# Nanobody variants against L-carnitine dehydrogenase

The target is L-carnitine dehydrogenase from Alphaproteobacteria: MNDALFQSAFRVLPDWVDYNGHMGDFAYGIAFSRSVTALMEEIGLGEAYRAENQATLYTLEMRIGYQRECHEGDAFTVATRVLAVDAKRMHLYQEMLDESGERLAWCEQVLLHVARKSGKPKAAPFPPVAAAHLQEMEMAQRDIPYPDWLNRRTGLG

The starting nanobody, numbered sequentially rather than by an antibody scheme: EVQLVESGGGVVQPGGSLRLSCAASGFTISEYNMHWYRQAAGIERELIASINTDGPTIYVKSVKGRFTISRDNSENTMYLQMNSLRAEDTGLYYCATLMRRRGRKKKEMHWGQGTLVTVSS

Here is the predicted structure of the unmutated complex.
Amino acid sequence: MNDALFQSAFRVLPDWVDYNGHMGDFAYGIAFSRSVTALMEEIGLGEAYRAENQATLYTLEMRIGYQRECHEGDAFTVATRVLAVDAKRMHLYQEMLDESGERLAWCEQVLLHVARKSGKPKAAPFPPVAAAHLQEMEMAQRDIPYPDWLNRRTGLG
Amino acid sequence: EVQLVESGGGVVQPGGSLRLSCAASGFTISEYNMHWYRQAAGIERELIASINTDGPTIYVKSVKGRFTISRDNSENTMYLQMNSLRAEDTGLYYCATLMRRRGRKKKEMHWGQGTLVTVSS
Repeated sequence: MNDALFQSAFRVLPDWVDYNGHMGDFAYGIAFSRSVTALMEEIGLGEAYRAENQATLYTLEMRIGYQRECHEGDAFTVATRVLAVDAKRMHLYQEMLDESGERLAWCEQVLLHVARKSGKPKAAPFPPVAAAHLQEMEMAQRDIPYPDWLNRRTGLG
Repeated sequence: EVQLVESGGGVVQPGGSLRLSCAASGFTISEYNMHWYRQAAGIERELIASINTDGPTIYVKSVKGRFTISRDNSENTMYLQMNSLRAEDTGLYYCATLMRRRGRKKKEMHWGQGTLVTVSS
């Protein structure tokens, strides 16, 4: 296990499969999003922080590549990498891995930290603890090789 | 007991320079990522610079090219060299580190007391 990557464990839920028992495309998105929620708990952006500060992460972009099917009850993990962070945003790359370590899918997300001020949601800098966590993750993970598809625009290639 | 003590703040004219120090005790500074934050009046502390255990440094856009973070492992001390200071650099400057104490599940931020930097003509 790469200690620099944040990991979350899952099983394919009954509600995540289609008529044929294959994990539906929407369910991959649910798993990737739940992995971000788990990361938020780790870095100081958890439920308590969000409630106290009326804050959250907005997903600005999400791009998913589907590579292998999986079935109800299958175990998998999501490994999350911080590609970049600035004062208010994080750029994540995630891989969904089966028990043998084979990639089932990947996801690239851009997320914005938002807090309510005077009843309106506004982009806001990460709180100190989260900023430190994200910066440390980005630097610890900087030497992990980039997959080829992160260097290409979406298309028919 | 983990302690961080900042020093070197003061009053300086725009365009001037200051060097801040963060003396650490209770842990070995080279084993942890170290950070500088600043706090202007009426706003929350913001991360401005970091130095990782293996040496790489990161700076926010507003200070990049003007500030240099470094550390002296033999003195167990981190530094922030601040050049070309501007009025907007005025504030309290804190050093900090995230660390997991024995028996704890999550890392906690440990702060110094802060040192005041005032940039005025």

All structures here are computed, so every effect on binding is a prediction and not a measurement.

## CDR2 and the target helix around M139

The first variant carries P56R in CDR2, and predicted binding is much stronger. The proline only rests against target R142. The arginine keeps that contact, lies against target M139, hydrogen-bonds to its backbone and forms a salt bridge with target D143. These gains apparently outweigh having a positive charge near R142. P56R joins the parent sequence, the best design so far, on which each new variant is built and judged.

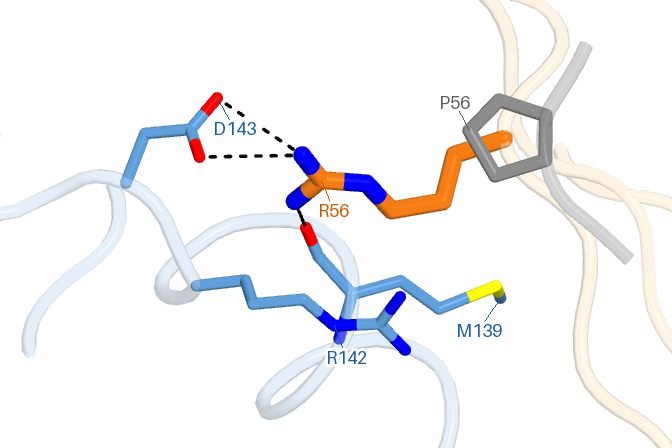
P56R, with the old side chain in gray, the new one in orange and target M139, R142 and D143 in blue. These views use one predicted model apiece and draw its polar contacts as dashes; the text counts only contacts that most of the models share.

N52L, in the same loop, ranks lower. Both side chains touch target M139, but with leucine the nanobody shifts and its N33 loses a hydrogen bond to target E136. New CDR2 contacts do not seem to repay that disturbance.

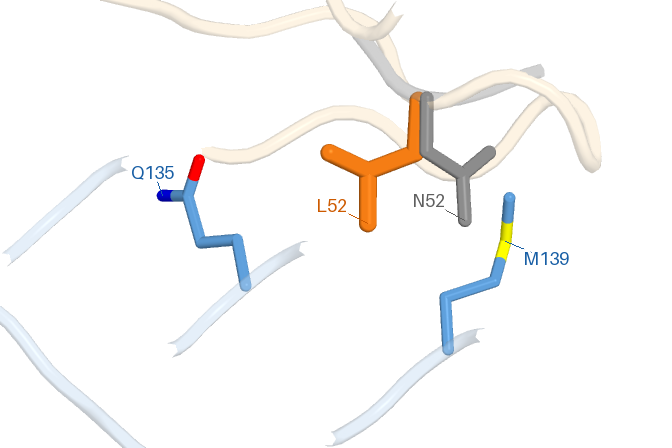
N52L near target Q135 and M139, with the old binder overlaid on the new pose.

## The target surface from P128 to E136 and its surroundings

M109Y in CDR3 has a strongly negative predicted effect. The methionine sits against target V129, while the variant cannot be placed reliably on the target. A rigid ring may be too bulky for a spot that suits a flexible chain.

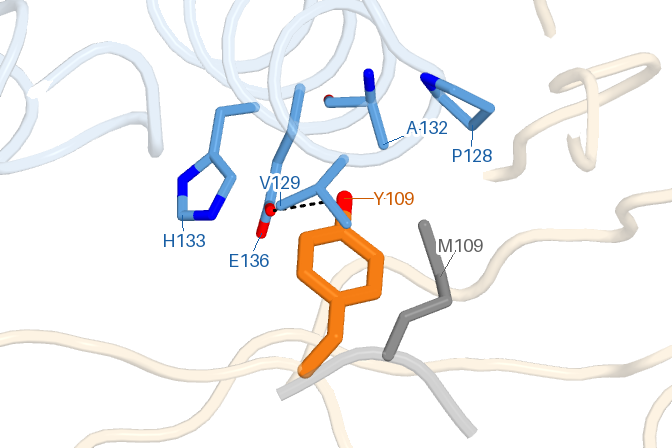
M109Y with target P128, V129, A132, H133 and E136.

Pairing H35Y in CDR1 with I58Y in CDR2 makes predicted binding much weaker. Y35 still touches target A132 but lacks the histidine's hydrogen bond to target E136. Y58 gives up contact with target M139 and hydrogen-bonds to the backbone of target V85. Either mutation could be responsible.

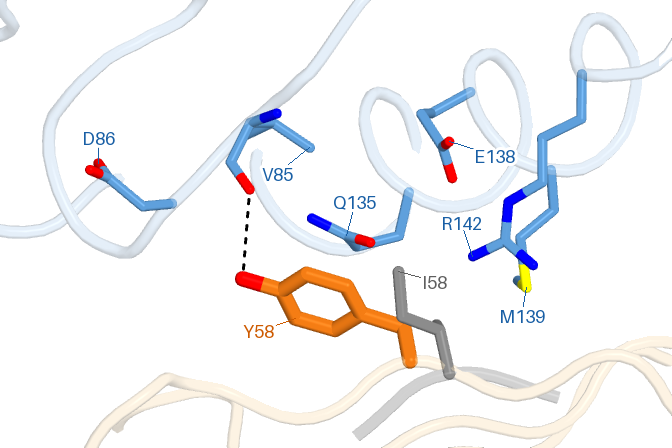
I58Y among target V85, Q135, E138, M139 and R142.

The variant combining H35E with R100Y in CDR3 ranks far lower. In the parent sequence, H35 hydrogen-bonds to target E136 and R100 only grazes target E42. The variant has no dependable pose, so repulsion between E35 and target E136 is only a plausible guess.

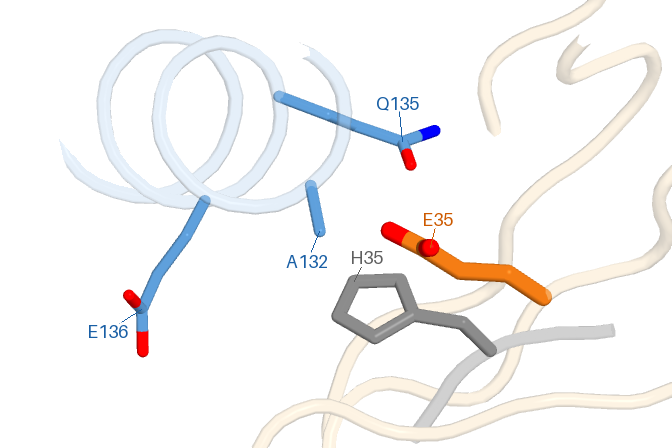
H35E near target A132, Q135 and E136.

T57D in CDR2 and L98M in CDR3 together leave the ranking about level. D57 hydrogen-bonds to target R142 through its own backbone, which requires no aspartate. M98 keeps target A132 and H133 and trades E136 for V129, while binder K107 loses its salt bridge to E136. Gains and losses may cancel, and neither mutation is kept.

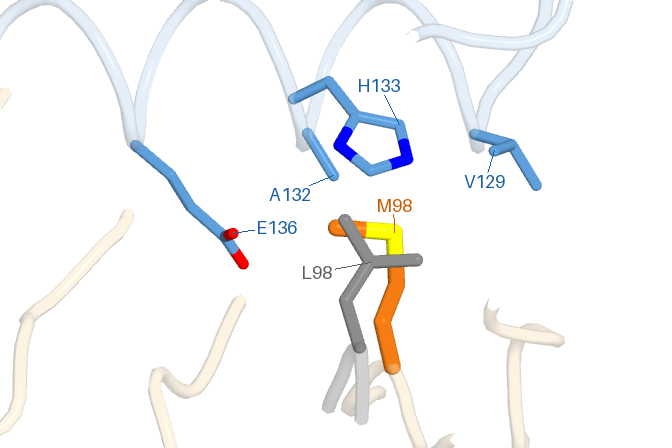
L98M against target V129, A132, H133 and E136.

## The CDR loops and the patch around target E42

R100S has essentially no predicted effect and is not retained. The arginine only brushes target E42 and the serine makes no lasting contact, which suggests that little depends on this side chain.

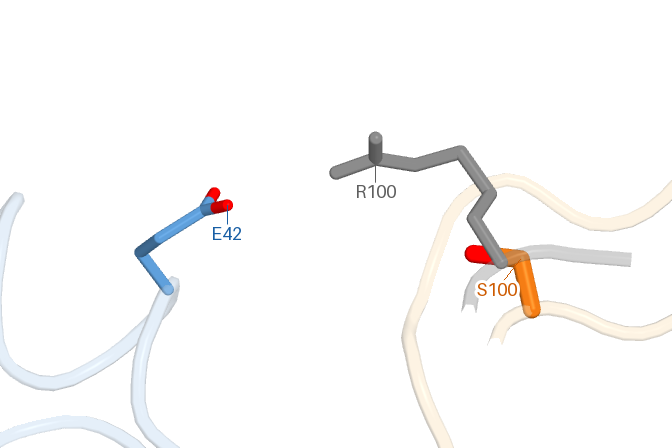
R100S beside target E42.

With I29F in CDR1 and N52D in CDR2, predicted binding is stronger. Position 29 has no stable target contact before or after, and D52 touches target M139 as the asparagine does. Nearby, binder S50 gains a hydrogen bond to target Q135, and the backbone of binder T57 gains one to target R142. The benefit may come from better seating of CDR2, though neither mutation can be credited alone. Both enter the parent sequence.

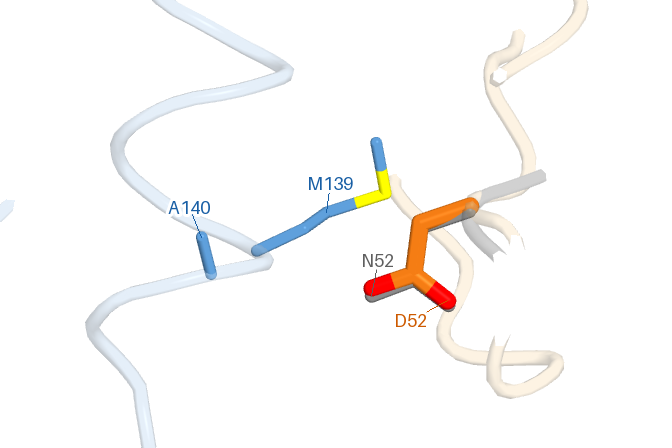
N52D beside target M139 and A140.

K106P in CDR3 ranks higher. The lysine forms a salt bridge with target E41 and a hydrogen bond to its backbone. Proline instead nestles against target I43 and G44, while binder L47, L98 and M109 add contacts with target A132, V129 and P128, respectively. Because proline restricts the backbone, it may hold the loop in a shape that fits more closely. The mutation is carried forward.

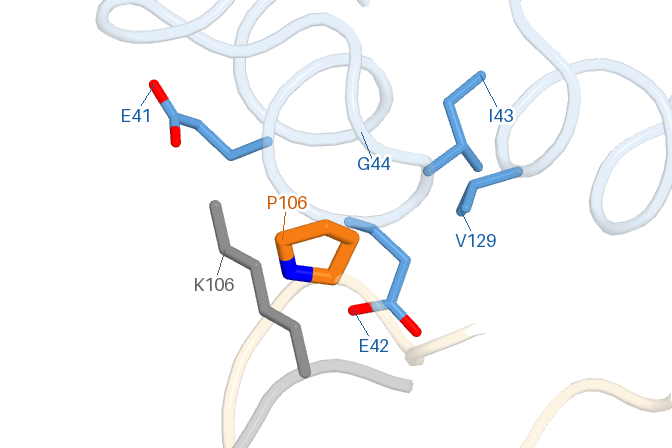
K106P with target E41, E42, I43, G44 and V129.

## Along the target helix from H133 to M139

Predicted binding hardly moves with I51M in CDR2, so the parent sequence keeps its isoleucine. Either residue only skims target M139, and the surrounding contacts are unchanged.

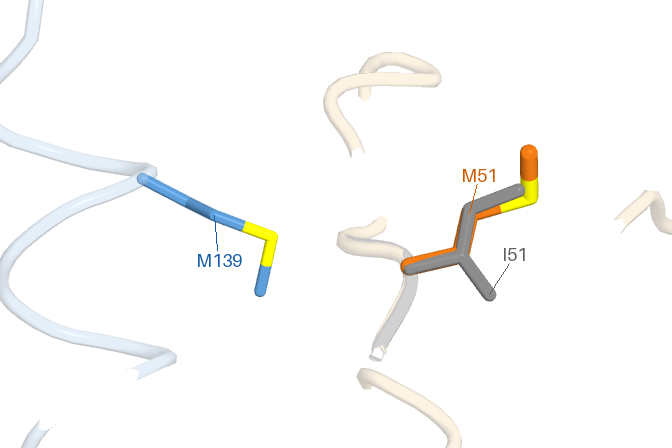
I51M near target M139.

I58R ranks about the same as the parent sequence and is set aside. The arginine retains contact with target Q135 and M139, loses E138 and reaches the backbone of V85 with a hydrogen bond. Binder S50 meanwhile loses its bond to Q135, so one polar contact may simply replace another.

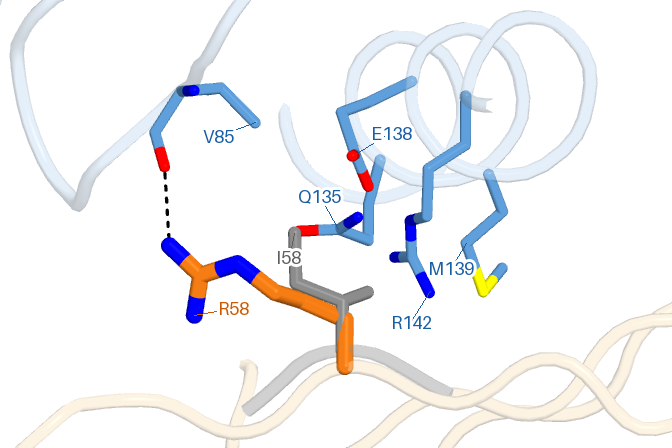
I58R among target V85, Q135, E138 and M139.

For D52N combined with K107P in CDR3, the predicted effect is negative. Position 52 touches target M139 either way. K107 lies against target H133 and forms a salt bridge with target E136, whereas P107 scarcely reaches the surface, and the neighboring P106 loses target I43 and G44. The contacts point toward K107P, although this pair does not isolate it.

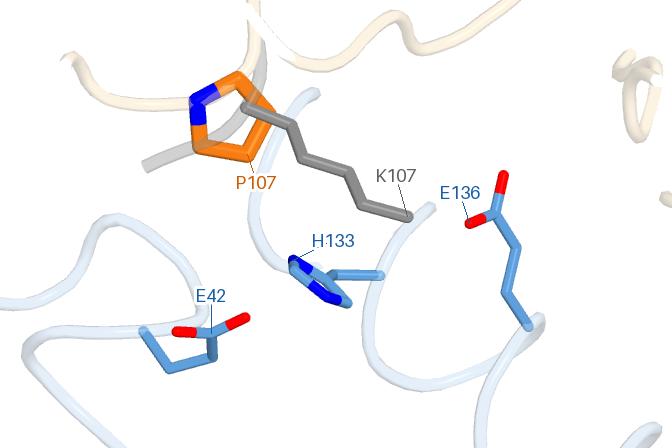
K107P near target E42, H133 and E136.

S50D in CDR2 makes predicted binding much weaker. The aspartate still touches target Q135 and M139 but lacks the serine's hydrogen bond to Q135, and binder N33 loses its bond to target E136. A carboxylate is probably costly to bury against a helix that is already acidic.

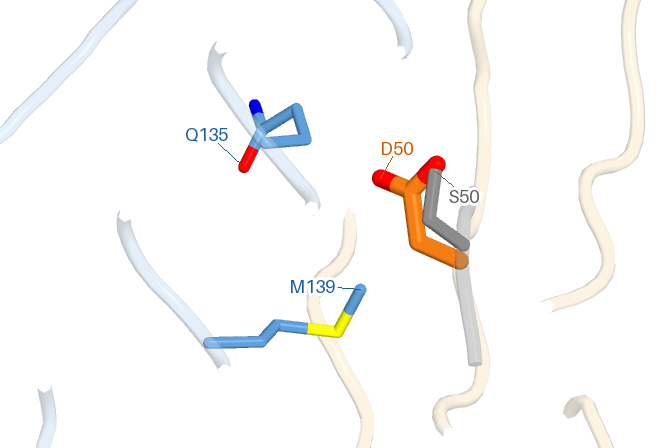
S50D against target Q135 and M139.

A variant with H35Y and I58W ranks lower. Y35 again keeps target A132 and forfeits the hydrogen bond to target E136. W58 hydrogen-bonds to target Q135 but loses the isoleucine's contacts with target E138 and M139.

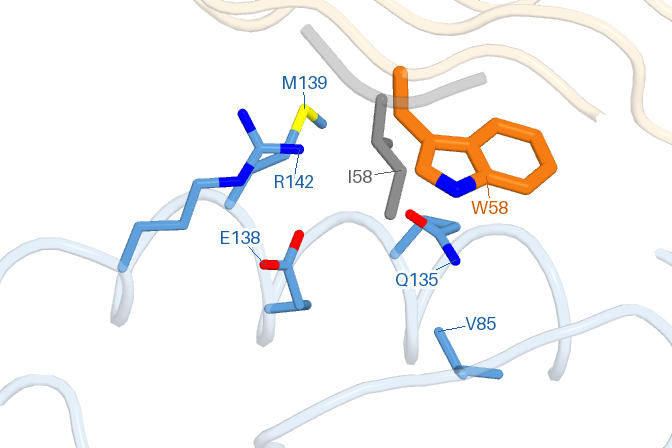
I58W, made alongside H35Y, among target Q135, E138 and M139.

When I58W is paired with D52N, the predicted effect is roughly neutral, and neither is adopted. N52 and W58 both touch target M139, and W58 gains a hydrogen bond to target Q135 as binder S50 loses its own. Unless these two mutations offset each other, their tolerance suggests that H35Y and K107P cause the losses in the earlier pairs.

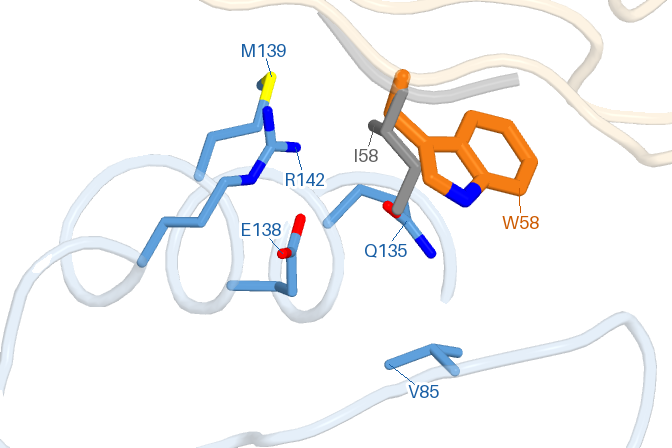
I58W, made alongside D52N, among target Q135, E138 and M139.

## CDR3 between target E42 and E136

K107H gives weaker predicted binding. The histidine stays against target H133 but, being shorter and mostly uncharged, makes no salt bridge with target E136. Binder P106 also slips off target I43. The missing bridge probably contributes, though the variant with T57D and L98M loses it at no net cost.

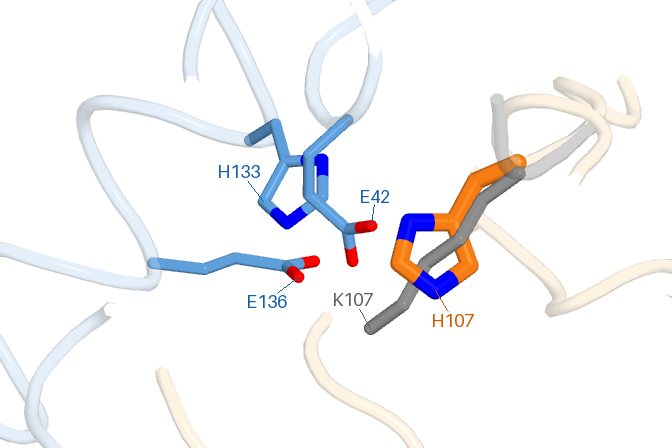
K107H near target E42, H133 and E136.

Together, R56G and K107R have a negative predicted effect. R107 preserves the salt bridge with target E136 and adds a hydrogen bond to target H133. G56 loses both the salt bridge with target D143 and the bond to the backbone of target M139. Given the large gain from P56R alone, removing that arginine is the likelier cause.

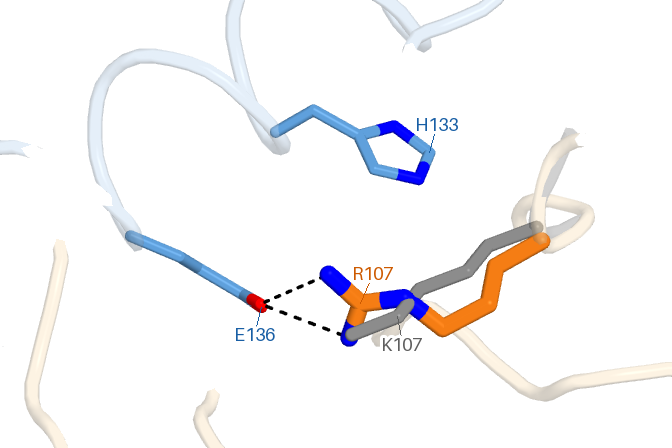
K107R beside target H133 and E136.

R100Y on its own ranks about level with the parent sequence and is not kept. R100 now forms a salt bridge with target E42, which the tyrosine replaces with a hydrogen bond. This tolerance points to H35E as the problem in their earlier pairing, although the parent sequence differs between the two variants.

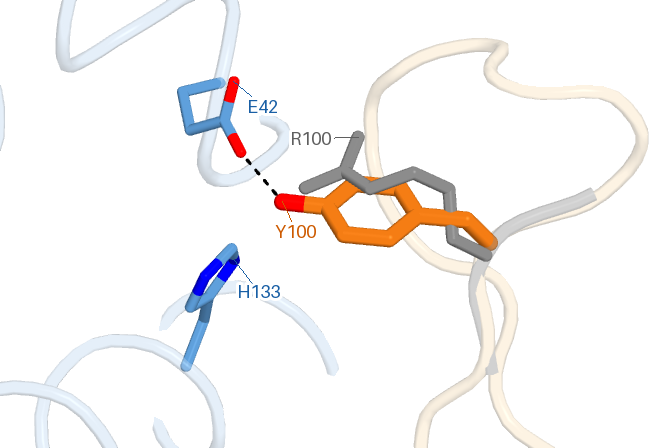
R100Y near target E42 and H133.

## The whole interface

The best design carries I29F, N52D, P56R and K106P. It ranks far higher than the starting nanobody, and its interface is modeled with confidence.

Its sequence is: EVQLVESGGGVVQPGGSLRLSCAASGFTFSEYNMHWYRQAAGIERELIASIDTDGRTIYVKSVKGRFTISRDNSENTMYLQMNSLRAEDTGLYYCATLMRRRGRKPKEMHWGQGTLVTVSS

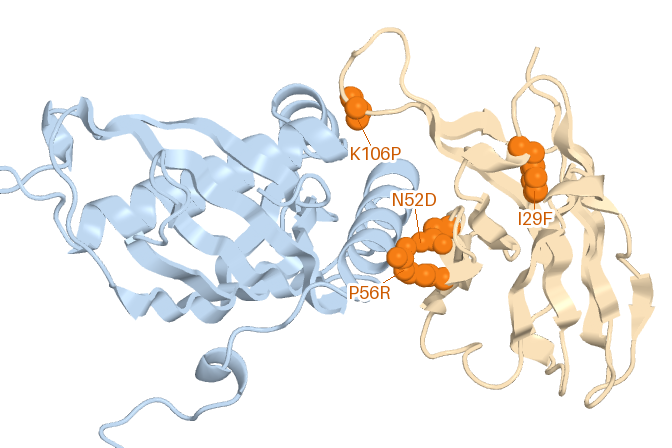
The final complex, with the target in pale blue, the binder in pale orange and the side chains that differ from the start as orange spheres.

The predictions favor a binder that covers the target from P128 to D143, combining nonpolar packing with well-placed polar partners. At one end, binder Y37, L98, M109 and W111 cover target P128 and V129. In the middle, binder N33, H35 and a long, positive side chain at 107 engage target E136, while the small, neutral S50 hydrogen-bonds to target Q135. At the other end, arginine at binder position 56 reaches target M139 and D143 and gives the largest predicted gain. Proline is favored at binder position 106, against target I43 and G44, and binder F29 and D52 are supported only as a pair.

Binder positions 51, 58 and 100 accept some substitutions without predicted benefit. The predictions disfavor aspartate at 50, leucine at 52, histidine at 107 and tyrosine at 109. Variants that replace H35, or put glycine at 56 or proline at 107, also rank lower, though each carries a second mutation. An added hydrogen bond is not enough to strengthen predicted binding, so weigh each new contact against those it displaces.